# Mutating a minibinder against bacterial thioredoxin

Target, bacterial thioredoxin: MAVQHINDDEYDKLVKEGKPLVVDFWAPWCGPCRMIGPIFEEISNTLGDKVTFAKINVDENQKAASQNGVTSIPSIIFFKDGKRIDTLIGAVPKPMLEQKIKAVFAIQ

Starting binder: DNYSDEELEIIFVIMMELLMEQEKQPAMSIPPGRFFLSLLKRNKRRMRKLFRKYKKRLEKMGGEDFLNYVEDLLFN

The predicted pose of the binder on its target:
Amino acid sequence: MAVQHINDDEYDKLVKEGKPLVVDFWAPWCGPCRMIGPIFEEISNTLGDKVTFAKINVDENQKAASQNGVTSIPSIIFFKDGKRIDTLIGAVPKPMLEQKIKAVFAIQ
Amino acid sequence: DNYSDEELEIIFVIMMELLMEQEKQPAMSIPPGRFFLSLLKRNKRRMRKLFRKYKKRLEKMGGEDFLNYVEDLLFN
């Protein structure tokens, strides 16, 4: 269950599918974004069968970021049933991110 | 349009310090990073000179991930 690296069109498709989805909005020059990347990947290895994990580079893909009002990065946005249901801004420790993902999607 | 050598130097120092300091926080603002990276790419030759001039001073600030990213962008 690898983290999907997506563009704006793929973002729209994934949101429209309606399944639990968590998206990491990031850029290569952003140090905190690079810190969260490995953590995001590690969590996807344990929760990727229940939640779709994706990351989108905001410098190359500006539509999804604009639609969601993303002005700072990393921003981790949670979707289900075609709707944004929560947002987490900034790098956080792995236990905190994992618990947030479980809580948002009611995963034991 | 075009920036003078003096203007680029001022921008380089201010933006490097700003972005390296922002890097110490959990999140960084998109517009400053996007703007500066674009400017670096468009002015690589002149920015290489400025990077070499200020590298030792900037290394003392911390925030080395951004400094290393800029070095890689300019010289690779």

All structures and binding outcomes here are computed predictions, and none is a measurement.

## Step 1: E23D+M28K+S29D+I30M

In the E23D+M28K+S29D+I30M variant, predicted recognition of the target is far poorer. In the parent sequence, the best design so far, binder E23 forms a salt bridge with target R34, and S29 only grazes the target. Binder M28 lies against target W29, C30 and P32, and binder I30 against V58, V70, T71 and I73; their backbones hydrogen-bond to target I73 and T71, respectively.

The variant has no reliable placement and is dropped. Putting charge on this largely nonpolar patch may be costly, but no single mutation can be blamed.

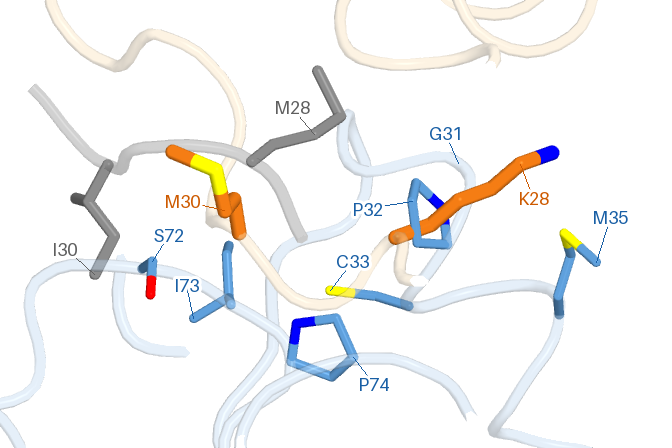
I30M and M28K laid onto the parent pose near target P32, S72 and I73, with old side chains gray, new ones orange and target residues blue. Each close-up shows one of several predicted models, with close polar atoms joined by dashes; some don't hold up in repeat predictions, and the text doesn't count them.

## Step 2: A27I

Per the model, binding after A27I moves sharply downward from the parent sequence. Binder A27 sits in a loop, lightly touching target P32, S72, I73, P74, I89 and G90. With isoleucine, no dependable complex emerges, perhaps because so enclosed a spot cannot hold a larger, branched side chain. A27 stays.

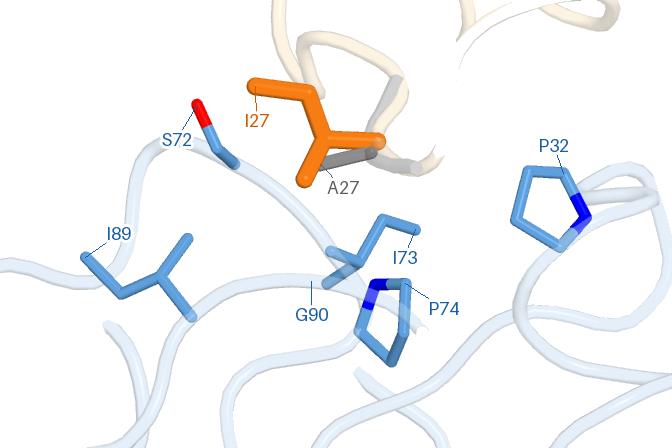
A27I among target P32, I73, P74 and I89.

## Step 3: K49R

Assessed against the target, the K49R variant is predicted to bind about as strongly as the parent sequence. Neither side chain makes lasting target contact from this position in the binder's third helix, and both are positively charged, which probably explains the indifference. K49 is retained.

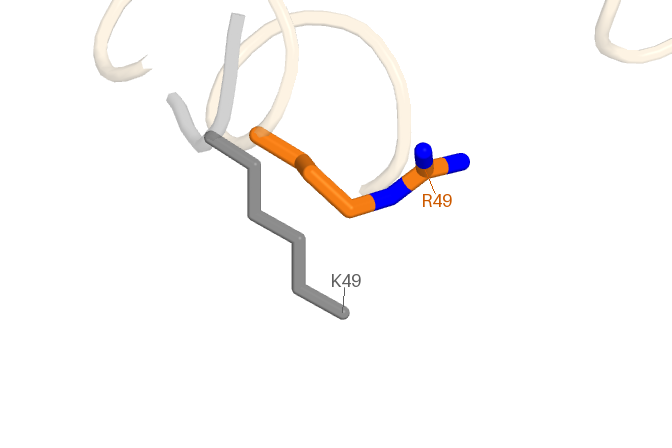
K49R, with no target residue near enough to draw.

## Step 4: P26I

Consider P26I, which greatly worsens modelled binding. Binder P26, in the loop, rests on target G90 and shares a backbone hydrogen bond with target A91. The variant cannot be placed with confidence. Isoleucine's bulk, branching right beside the backbone, may obstruct that close approach. The mutation is discarded.

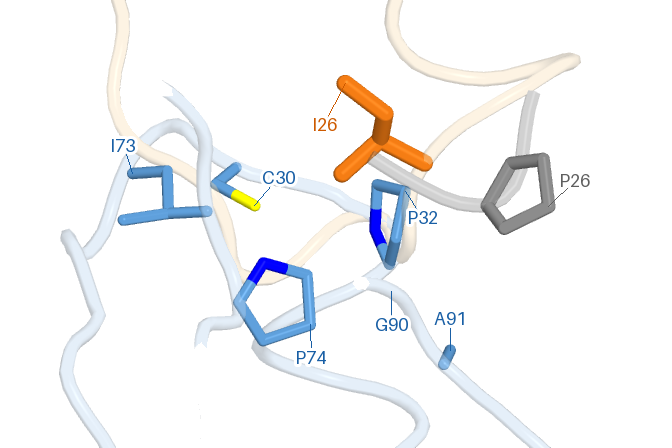
P26I overlaid on the parent pose beside target P32, G90 and A91.

## Step 5: F66L

Swap in F66L and the design ends up a much weaker binder in the prediction. Binder F66, in the fourth helix, leans on target W29, whereas the leucine variant has no well-defined binding mode. Leucine is still hydrophobic, so the loss suggests that the ring's reach or flat shape matters. F66 remains.

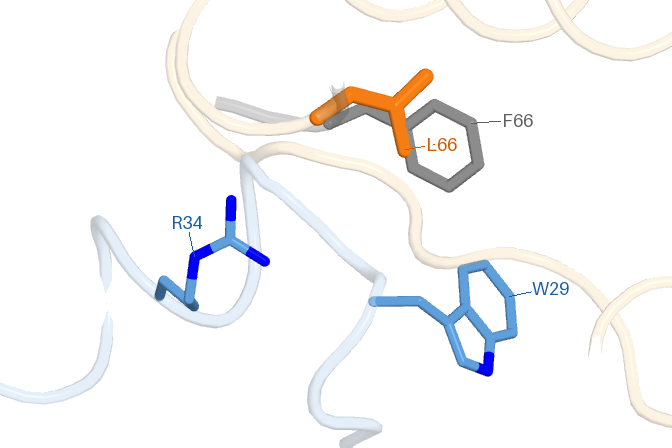
F66L laid onto the parent pose, with target W29 and R34.

## Step 6: E23K

When E23K is applied, contact with the target is expected to weaken severely. Binder E23, in the first helix, touches target G31 and pairs with target R34. Lysine would bring a positive charge toward that arginine, and repulsion is a plausible reason why no convincing complex appears. The parent sequence stands.

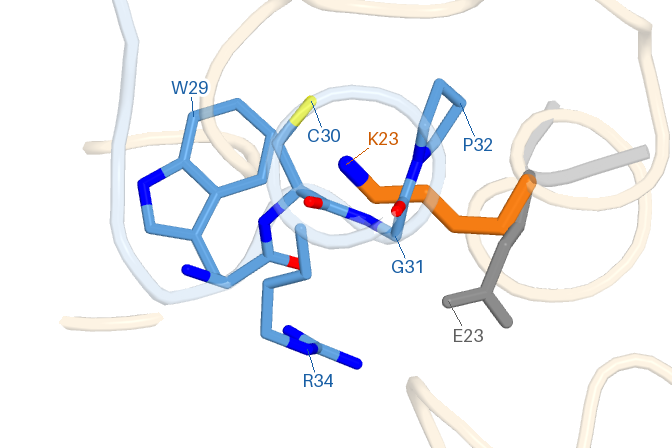
E23K overlaid on the parent pose near target G31, P32 and R34.

## Step 7: P26L

In the P26L variant, computed recognition of the target is far poorer. Proline's contacts with target G90 and A91 give way to an uncertain placement. Leucine branches farther from the backbone than isoleucine does, so hydrophobic bulk looks a likelier shared problem than the branch point. P26L is set aside.

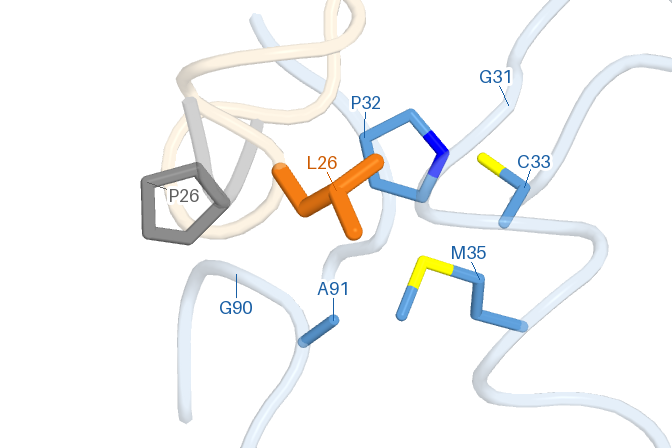
P26L laid onto the parent pose near target P32, M35, G90 and A91.

## Step 8: F66W

Binding after F66W, per the model, falls far below that of the parent sequence. Phenylalanine's packing against target W29 has no trustworthy counterpart in the variant, which is dropped. Aromatic character alone seems insufficient: alongside F66L, this suggests a site sensitive to both size and shape.

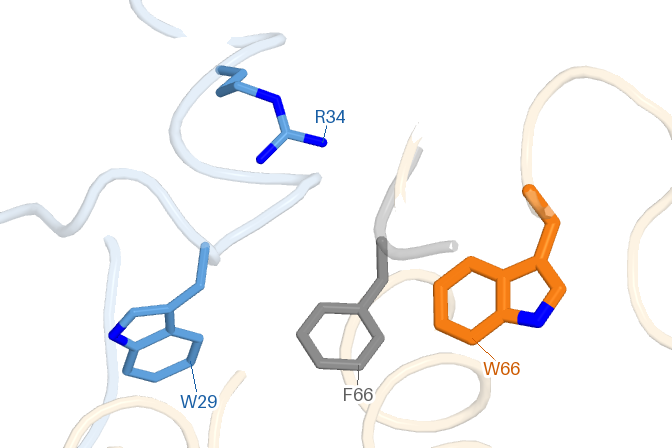
F66W superposed on the parent pose, with target W29 and R34.

## Step 9: E23L

For the E23L variant, binding to the target is computed to be much less strong than for the parent sequence. Leucine could in principle cover target G31, but it cannot form the salt bridge with target R34, and the complex becomes uncertain. Since a neutral replacement also fares badly, losing glutamate appears costly even without charge reversal. E23 is kept.

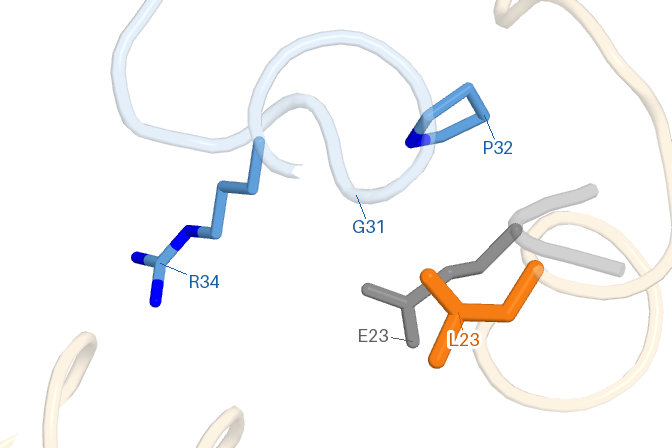
E23L beside target G31, P32 and R34.

## Step 10: P31N

Consider P31N, which lowers predicted binding by a wide margin. Binder P31, early in the second helix, only brushes target T71, so its contacts do not explain why the variant lacks a reliable pose. Proline's rigidity may help position neighbouring binder I30. P31 stays.

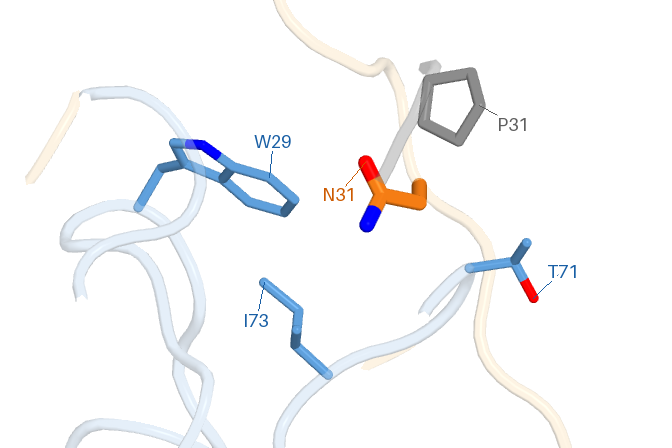
P31N laid onto the parent pose near target W29, T71 and I73.

## Step 11: Q25V+P26F+A27T+D65K

Swap in Q25V+P26F+A27T+D65K and the result is a far weaker predicted binder. In the parent sequence, binder Q25 skims target P32, P26 and A27 lie by target G90, and D65 grazes target G31 and R34.

The variant has no credible placement and is discarded. Enlarging two loop residues may crowd the interface, and binder K65 may repel target R34, but these effects cannot be separated.

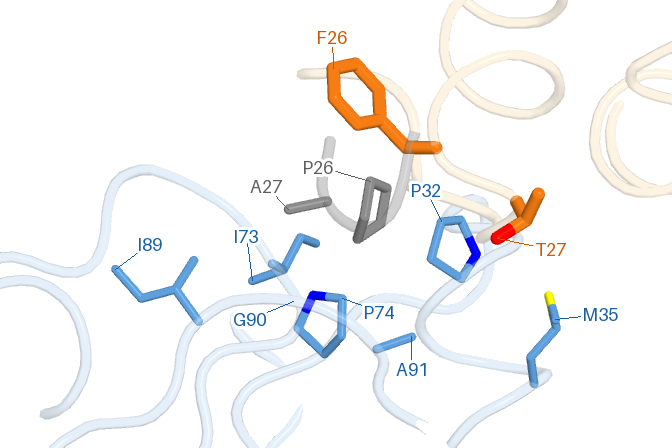
P26F and A27T overlaid on the parent pose near target P32, I73, G90 and A91.

## Step 12: P26Q

When P26Q is applied, modelled contact with the target weakens drastically. No dependable pose remains to show whether the backbone bond to target A91 survives. Glutamine is polar, so hydrophobicity alone cannot account for the losses at binder position 26; its length may be as awkward as the bulk of leucine and isoleucine. The parent sequence is unchanged.

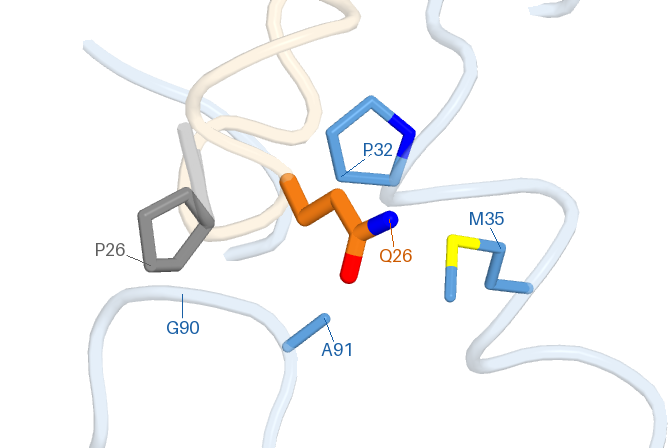
P26Q superposed on the parent pose beside target P32, M35, G90 and A91.

## Step 13: G33A+R34S+M47G+D65L

In the G33A+R34S+M47G+D65L variant, predicted recognition of the target is better. In the binder's second helix, A33 sets a methyl group against target W29, which glycine hardly reaches. In the fourth helix, binder L65 packs against target G31 and R34, where aspartate makes only glancing contact.

Binder R34S gives up a salt bridge with target D59, a hydrogen bond to the target V58 backbone and packing against target Q62, leaving a faint touch on D59. Binder position 47, in the third helix, has no persistent target contact before or after. The added nonpolar packing may outweigh the lost polar contacts, though no mutation is tested alone. All four enter the new parent sequence.

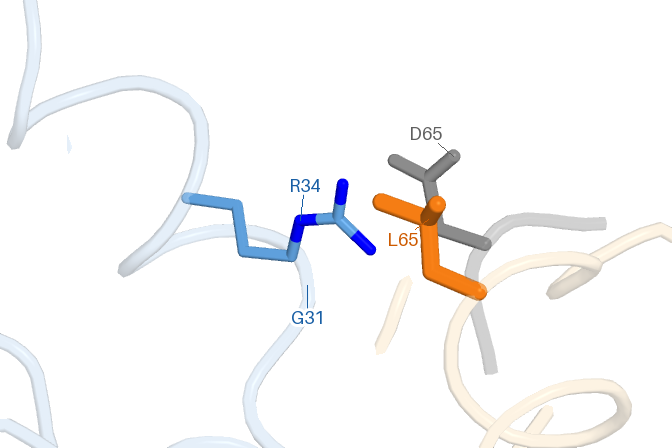
D65L beside target G31 and R34.

## Step 14: L37I

Per the model, binding after L37I moves neither up nor down to any real extent. Both isomers rest against target W29 from the binder's second helix, suggesting that this contact tolerates a change in branching. The parent sequence keeps L37.

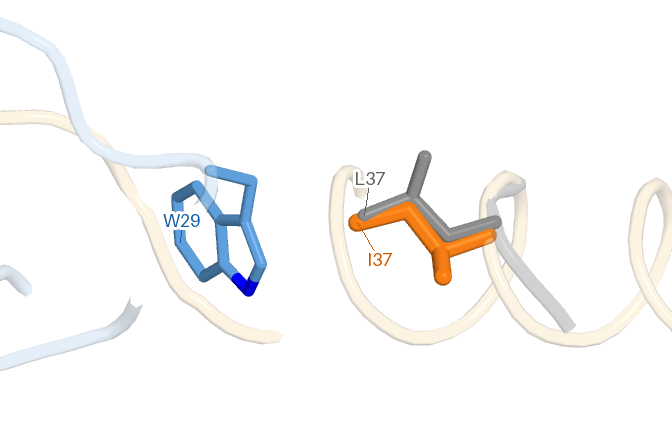
L37I next to target W29.

## Step 15: P26N

Assessed for binding to the target, the P26N variant is predicted to bind more strongly than the parent sequence. Binder N26 keeps the backbone hydrogen bond with target A91 and packs against A91 instead of G90. Elsewhere, binder E23 gains contact with target P32 and binder I30 with target W29, while binder L65 loses its packing against target R34.

A short side chain without proline's ring may let the loop settle differently. Asparagine is smaller than the earlier replacements, although those precede the step 13 mutations, so the background could also matter. P26N is carried forward.

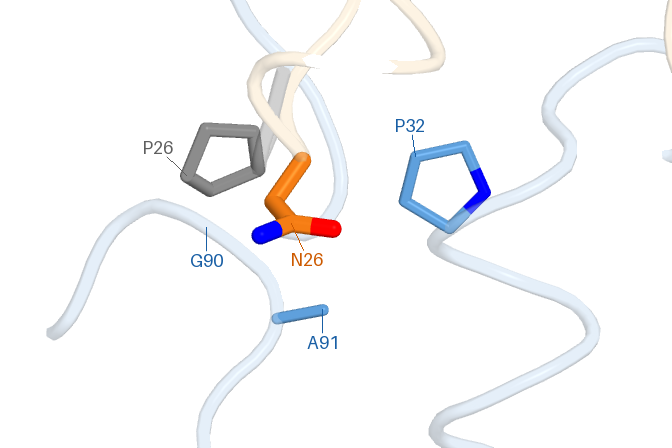
P26N with target P32, G90 and A91.

## Step 16: N26G

Consider N26G, which improves computed binding over the parent sequence. Binder G26 loses the packing against target A91 but preserves the backbone hydrogen bond to it. The remaining contact does not itself explain the gain; glycine's small size and conformational freedom may let the bond form with less strain. N26G is kept.

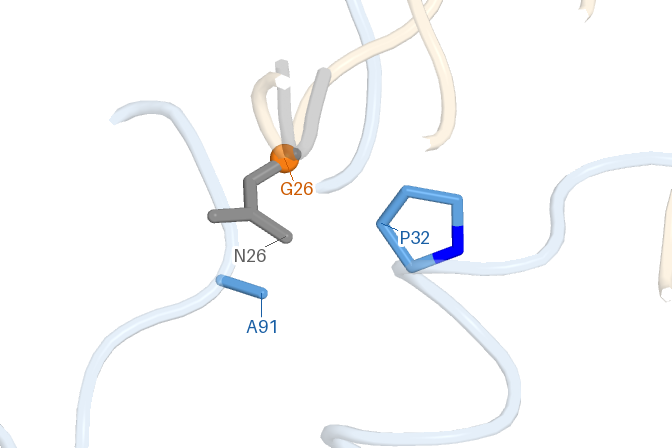
N26G with target P32 and A91.

## The resulting design

The best design carries P26G+G33A+R34S+M47G+D65L. It is predicted to bind far better than the starting binder, with a confidently modelled interface.

Final binder: DNYSDEELEIIFVIMMELLMEQEKQGAMSIPPASFFLSLLKRNKRRGRKLFRKYKKRLEKMGGELFLNYVEDLLFN

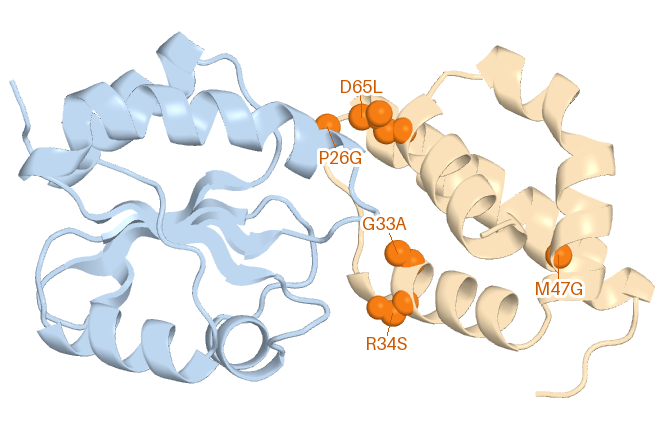
The whole final complex, with the target pale blue, the binder pale orange and side chains that differ from the start as orange spheres.

## What this target wants from a binder

The predictions favor a nonpolar surround for target W29, supplied by binder M28, I30, A33, L37, F66 and Y69. Position 37 accepts leucine or isoleucine, whereas position 66 prefers phenylalanine to leucine or tryptophan. Binder M28 also covers target C30 and P32, I30 covers V70, T71 and I73, and Y69 reaches P28.

The favored pose has backbone hydrogen bonds from binder G26, M28 and I30 to target A91, I73 and T71, respectively. Small residues suit the start of this stretch, with glycine at 26 and alanine at 27, while proline is preferred to asparagine at 31.

Beside target G31, the predictions favor glutamate at binder position 23, although in the final complex it packs against target G31 and P32 without its original salt bridge. Binder L65, adopted as part of a group, ends up against target G31 and M35.

The changes to avoid, by these predictions, are long or bulky side chains at binder positions 26 and 27, lysine or leucine at 23 and, less certainly, added charges at 28 and 29.